The target is a DUF3617 family protein from Sphingomonas.

Target sequence: MGTGNRYIAAALAVGLTAGVAAAAGPFGALAGLDRGRWQFGMIGGGMGRVACVPDPLRLIQFNHPGPPCAHFTIQDAPDHVTVQYNCGPRGYGKTTITVQDPGQIRLDTQGISPEGRPFDASYDGRFAGPCAPPPPPPR

Starting minibinder sequence: MKLTEERKEQLDKIEDKYGFLKVYKKFPNLTEILMKNPDKEVSKDEDGNYVDENGDLYDDEDIEMIEKIEKAFEEFLDFYEKELQ

All structures and binding outcomes described here are computed; none comes from a measurement.

## Step 1: L11A

Q: What does L11A, in the binder's first helix, do to binding?

A: Predicted affinity falls. L11 rests against the ring of target F72, and with alanine the binder cannot be placed reliably. A methyl group is probably too short to cover that ring.

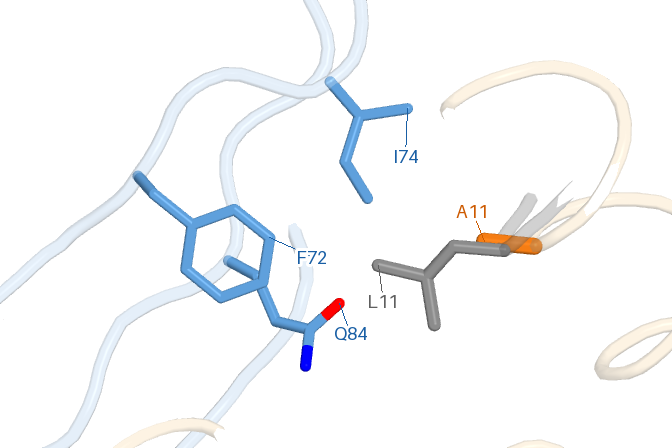
L11A overlaid on the earlier pose, with the old side chain gray, the new one orange, and target F72, I74 and Q84 blue. The close-ups each come from a single predicted structure, whose polar contacts are dashed; the description keeps to bonds found in a majority of the models.

## Step 2: D39T

Q: How does D39T, in a binder loop, fare?

A: The calculation disfavors it. Replacing this acidic residue leaves the binding mode uncertain, although D39 has no lasting contact with the target. The contacts do not explain the result.

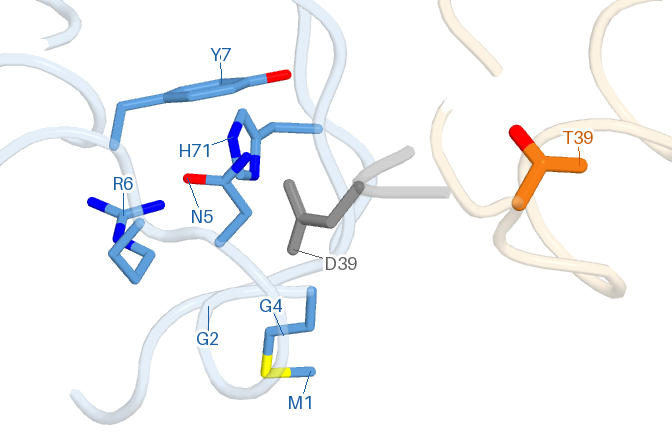
D39T overlaid on the earlier pose, with target residues including R6, Y7 and H71.

## Step 3: F20L

Q: What follows from F20L in the binder's second helix?

A: The change is expected to hurt. F20 lies across target Q84, Y92, G93, K94 and Q110, while leucine yields no dependable complex. Leucine is still hydrophobic, so the ring's broad, flat shape may be what matters.

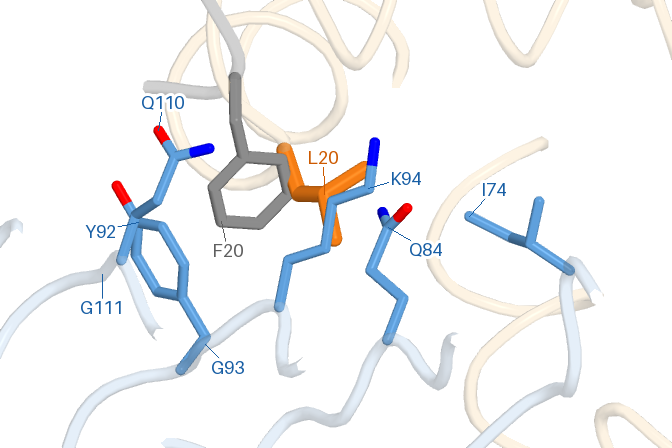
F20L overlaid on the earlier pose, near target Q84, Y92, G93, K94 and Q110.

## Step 4: E15R

Q: E15R reverses a charge in the binder's first helix. With what result?

A: It is computed to be unfavorable. E15 hydrogen bonds to target Q84 and forms a salt bridge with target K94. Arginine would likely repel that lysine, and no clear bound arrangement emerges.

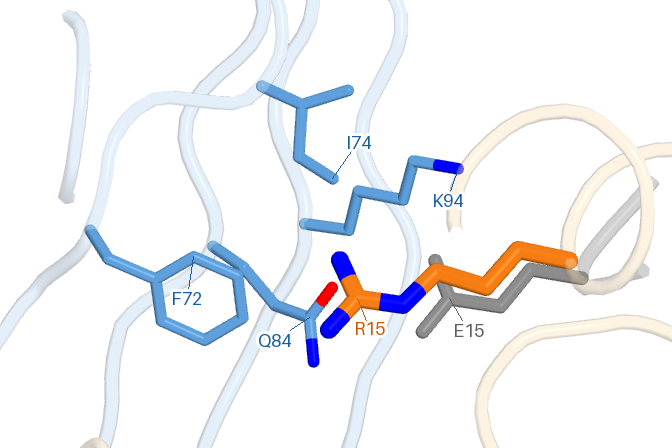
E15R overlaid on the earlier pose, near target Q84 and K94.

## Step 5: L21A

Q: Does L21A, in the binder's second helix, help or hurt?

A: It is expected to hurt. L21 meets target Y92, G111 and I112. Alanine presumably leaves this largely nonpolar patch uncovered, and the binder's placement becomes doubtful.

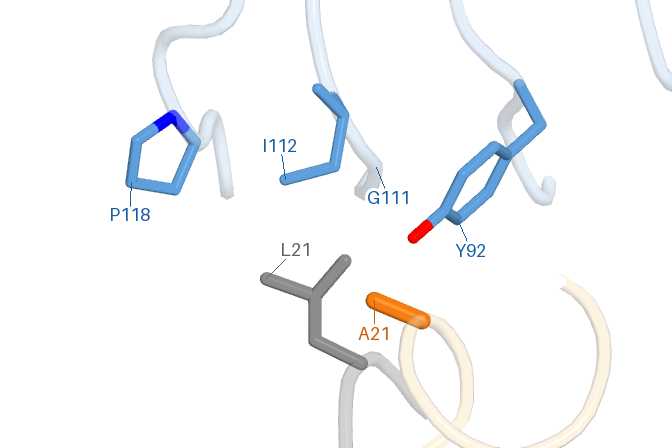
L21A beside target Y92, G111, I112 and P118.

## Step 6: L11M

Q: Back in the binder's first helix, how does L11M do?

A: Predicted affinity drops. Leucine's contact with target F72 gives way to an unresolved binding mode. Together with the alanine result, this suggests that leucine's branched shape matters as well as its bulk.

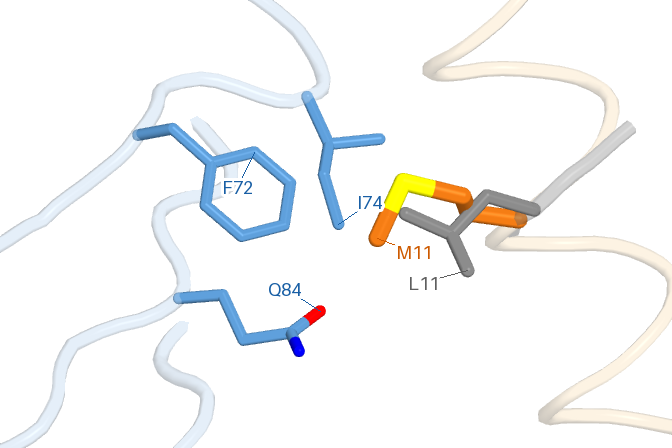
L11M overlaid on the earlier pose, near target F72, I74 and Q84.

## Step 7: F20I

Q: What about F20I in the binder's second helix?

A: It is disfavored by the calculation. With the ring gone from the patch around target Y92 and K94, the binder finds no convincing position. Like leucine, isoleucine seems a poor stand-in for an aromatic face.

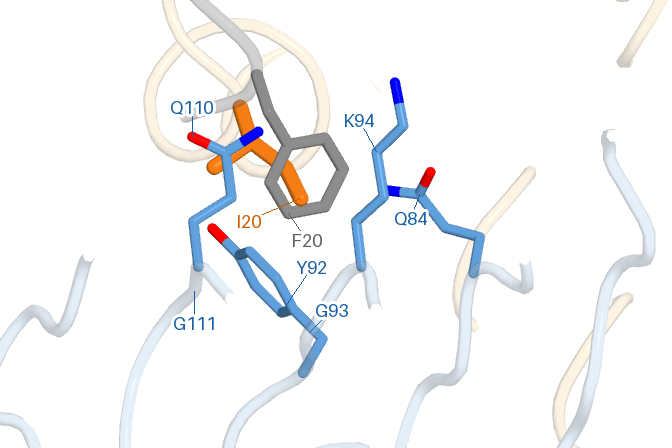
F20I beside target Q84, Y92, G93, K94 and Q110.

## Step 8: M35W

Q: M35W puts a large ring in the binder's third helix. What happens?

A: Predicted affinity is about unchanged, so the starting sequence remains the best design so far. M35 touches target A70, H71, F72, Q84, Y85 and N86; tryptophan gives up A70 and H71 but reaches Y92. Binder L11 gains target I74 and the backbone of binder F20 hydrogen bonds to target Q110, while binder Y24 loses its hydrogen bond to target N86. These gains and losses may cancel.

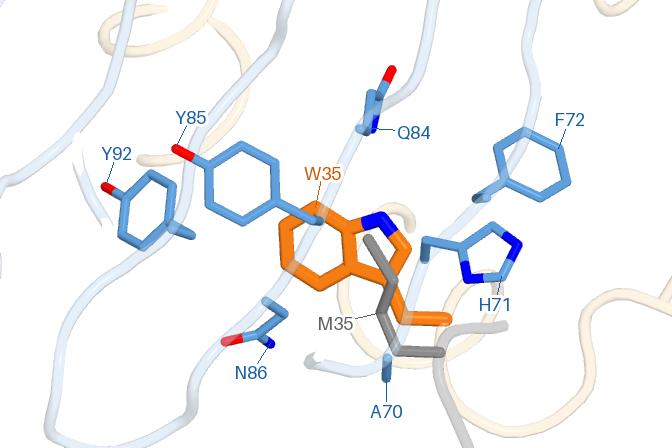
M35W beside target A70, H71, F72, N86 and Y92.

## Step 9: M35F

Q: And M35F at the same position?

A: Predicted affinity rises, making this the best design so far. Phenylalanine touches the same target residues as methionine, A70 to F72 and Q84 to N86, so the contacts alone do not explain the gain. A rigid ring, more compact than tryptophan's, may fit these strands more snugly.

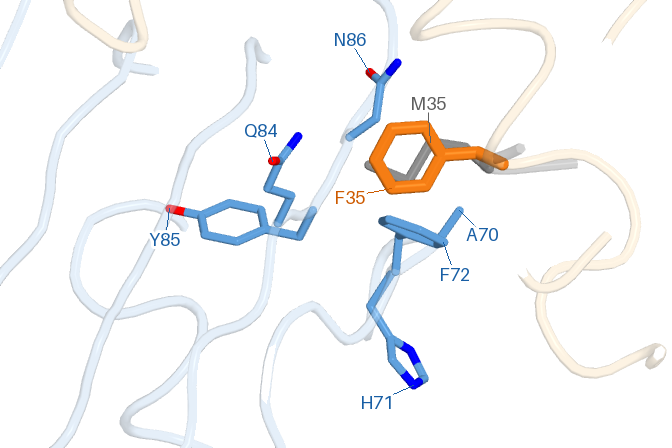
M35F beside target A70 to F72 and Q84 to N86.

## Step 10: Y24R

Q: With F35 kept, what does Y24R do in the binder's second helix?

A: It is strongly favored by the calculation, and M35F+Y24R becomes the best design so far. In the F35 design, Y24 only leans on target Y92. Arginine keeps that contact and adds a hydrogen bond to target Q84, plausibly because its long chain can lie along a ring while its tip donates the bond.

Neighbors adjust too. Binder T31 now meets target N86 and Y92, binder L21 trades target I112 for P118, and binder F20 leaves target Q84 and G93.

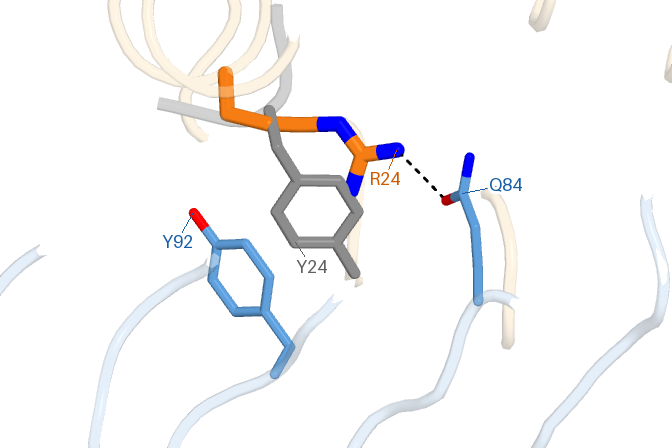
Y24R near target Q84 and Y92, with the old binder overlaid on the new pose.

## Step 11: F35Q

Q: How does M35F+Y24R respond to F35Q in its third helix?

A: Predicted affinity falls sharply. Where phenylalanine covers both strands, glutamine only grazes target F72 and N86. The binder shifts, parting its L11 from target F72 and its T31 from target N86. A polar amide apparently cannot replace a broad nonpolar surface.

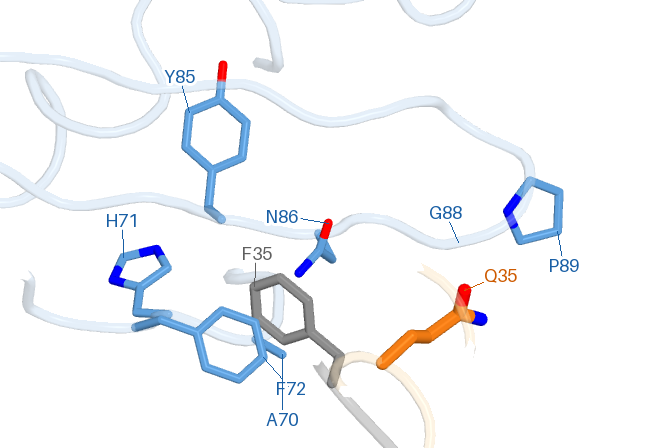
F35Q beside target A70, H71, F72, Y85 and N86.

## Step 12: T31Y

Q: What is the effect of T31Y in the binder's third helix?

A: The change is computed to be unfavorable. T31 sits against target N86 and Y92, whereas tyrosine just brushes Q84. Binder R24 also loses its hydrogen bond to target Q84, suggesting that the larger side chain disturbs its neighbor.

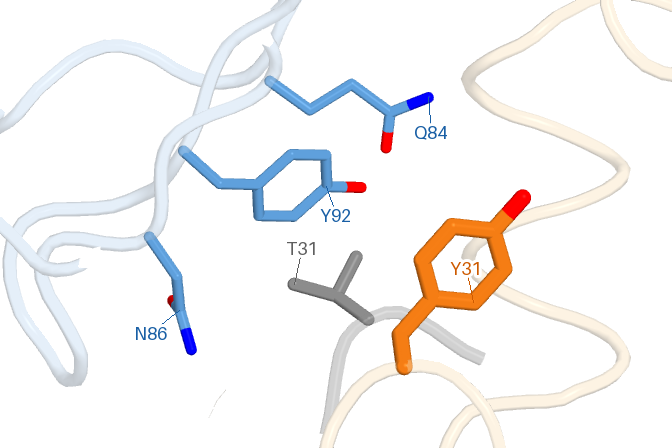
T31Y beside target Q84, N86 and Y92.

## Step 13: F35H

Q: F35H swaps one ring for another in the binder's third helix. How does it compare?

A: It is expected to hurt greatly. Histidine keeps most of phenylalanine's contacts, dropping target H71, and elsewhere binder K8 leaves target I74 and binder L21 leaves target P118. A smaller, polar ring is probably costlier to bury, in line with the glutamine result.

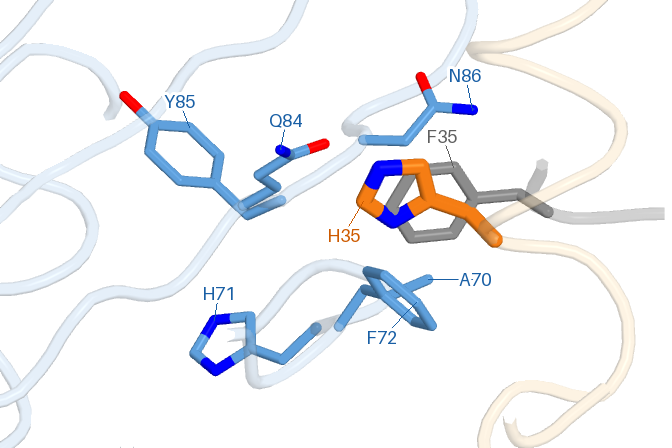
F35H beside target A70 to F72 and Q84 to N86.

## Step 14: K8Q

Q: What does K8Q do in the binder's first helix?

A: The calculation strongly disfavors it. K8 lies along target T73 and I74 and hydrogen bonds to the T73 backbone; glutamine retains only I74. Binder L3 and L11 also lose target F72, and binder D12 loses target I74, so lysine's reach may anchor this end of the helix.

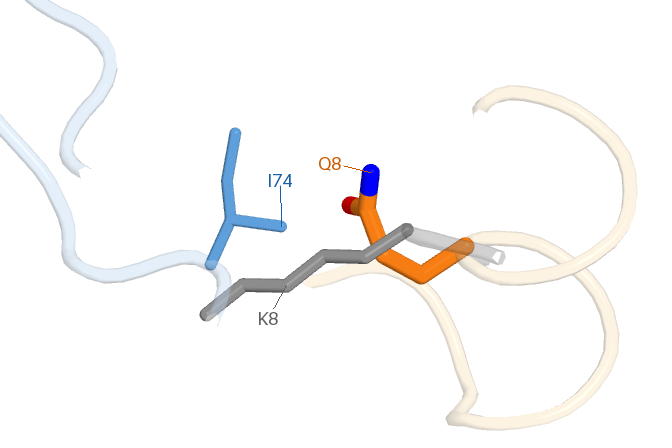
K8Q near target I74, with the old binder overlaid on the new pose.

## Step 15: R24N

Q: How does R24N fare in the binder's second helix?

A: Predicted affinity drops steeply. Asparagine can hydrogen bond but seems too short, hardly reaching target Q84 and Y92, both of which arginine engages. The hydrogen bond from binder E15 to target Q84 disappears as well.

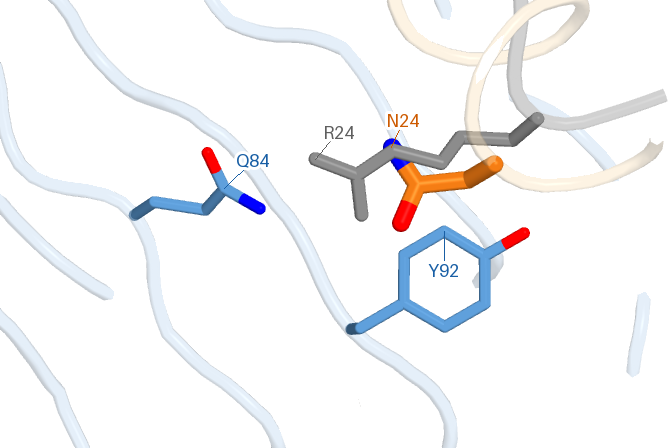
R24N beside target Q84 and Y92.

## Step 16: K2L

Q: What comes of K2L, in the binder's opening loop?

A: It is computed to be roughly neutral and is not kept. Neither lysine nor leucine stays in contact with the target, which probably explains the indifference.

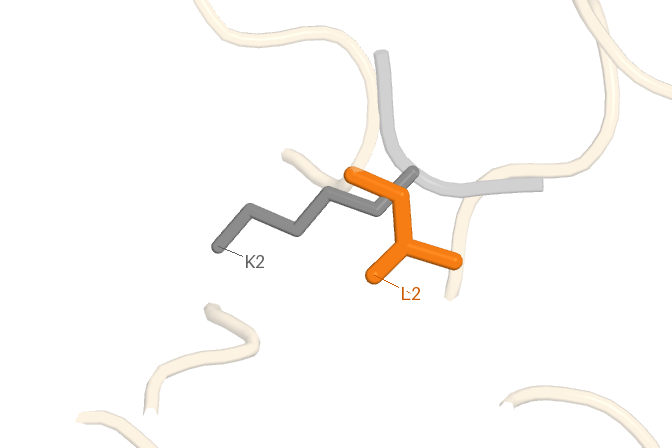
K2L, with no target residue near enough to be drawn.

## Step 17: L34M

Q: L34M exchanges hydrophobic residues in the binder's third helix. What is the outcome?

A: It is computed to be highly unfavorable. Both residues touch target F72, but with methionine binder L11 loses that ring and binder T31 loses target Y92. Leucine's shape may hold the surrounding side chains in place.

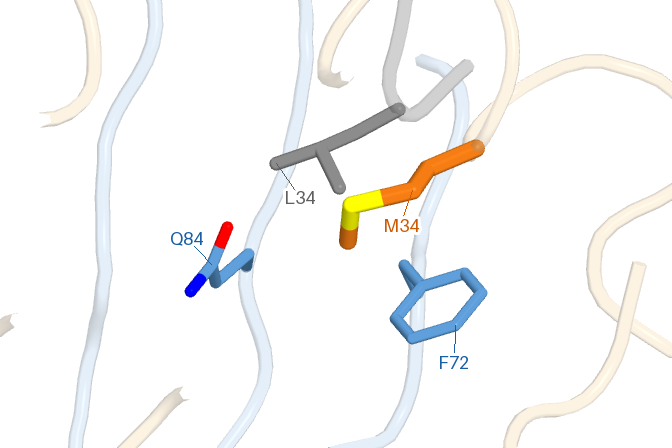
L34M beside target F72 and Q84.

## Step 18: F20Q

Q: What happens with F20Q in the binder's second helix?

A: Predicted affinity falls a long way. In the best design so far, F20 covers target Y92, K94, Q110 and G111; with glutamine, no trustworthy complex is found. As with leucine and isoleucine, the missing aromatic ring is the likely cause.

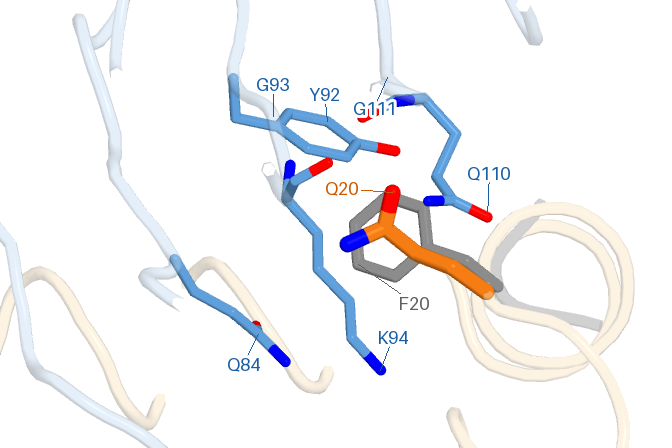
F20Q overlaid on the earlier pose, near target Y92, K94, Q110 and G111.

## What this target wants

The best design overall is M35F+Y24R, with predicted affinity far above that of the start and a confidently modelled interface.

Final sequence: MKLTEERKEQLDKIEDKYGFLKVRKKFPNLTEILFKNPDKEVSKDEDGNYVDENGDLYDDEDIEMIEKIEKAFEEFLDFYEKELQ

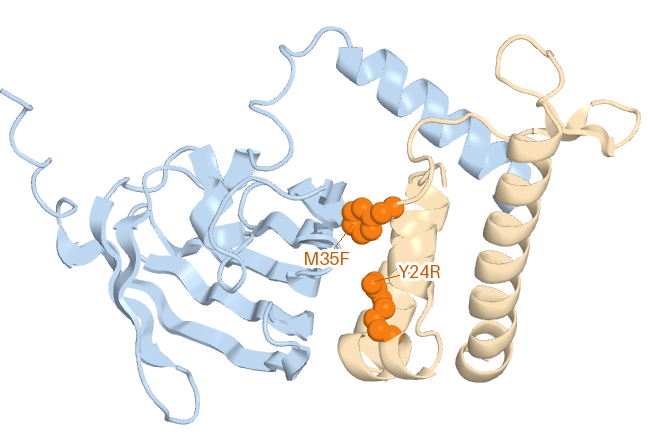
The final complex, with the target pale blue, the binder pale orange, and the side chains changed by M35F+Y24R as orange spheres.

The predictions favor a binder that covers the target's strands around F72 and Y92 with well-fitted nonpolar side chains. Binder L3, L11, L34 and F35 gather on target F72, with leucine preferred at 11 and 34 and phenylalanine the best residue tried at 35. Around target Y92 and G111, they favor an aromatic ring at binder position 20, leucine at 21 and the compact threonine at 31.

Polar contacts complete the modelled interface. Long, basic side chains suit binder positions 8 and 24, reaching the target's T73 backbone and Q84 respectively. Acidic binder D12, E15 and D16 pair with target K94, though only E15 is tested here.

The predictions argue against polar residues at binder position 35, losing the ring at 20, methionine at 11 or 34, shorter side chains at 8, 11, 21 or 24, a bulky ring at 31, and a positive charge at 15. They also favor leaving binder D39 in place, even though it makes no steady contact with the target.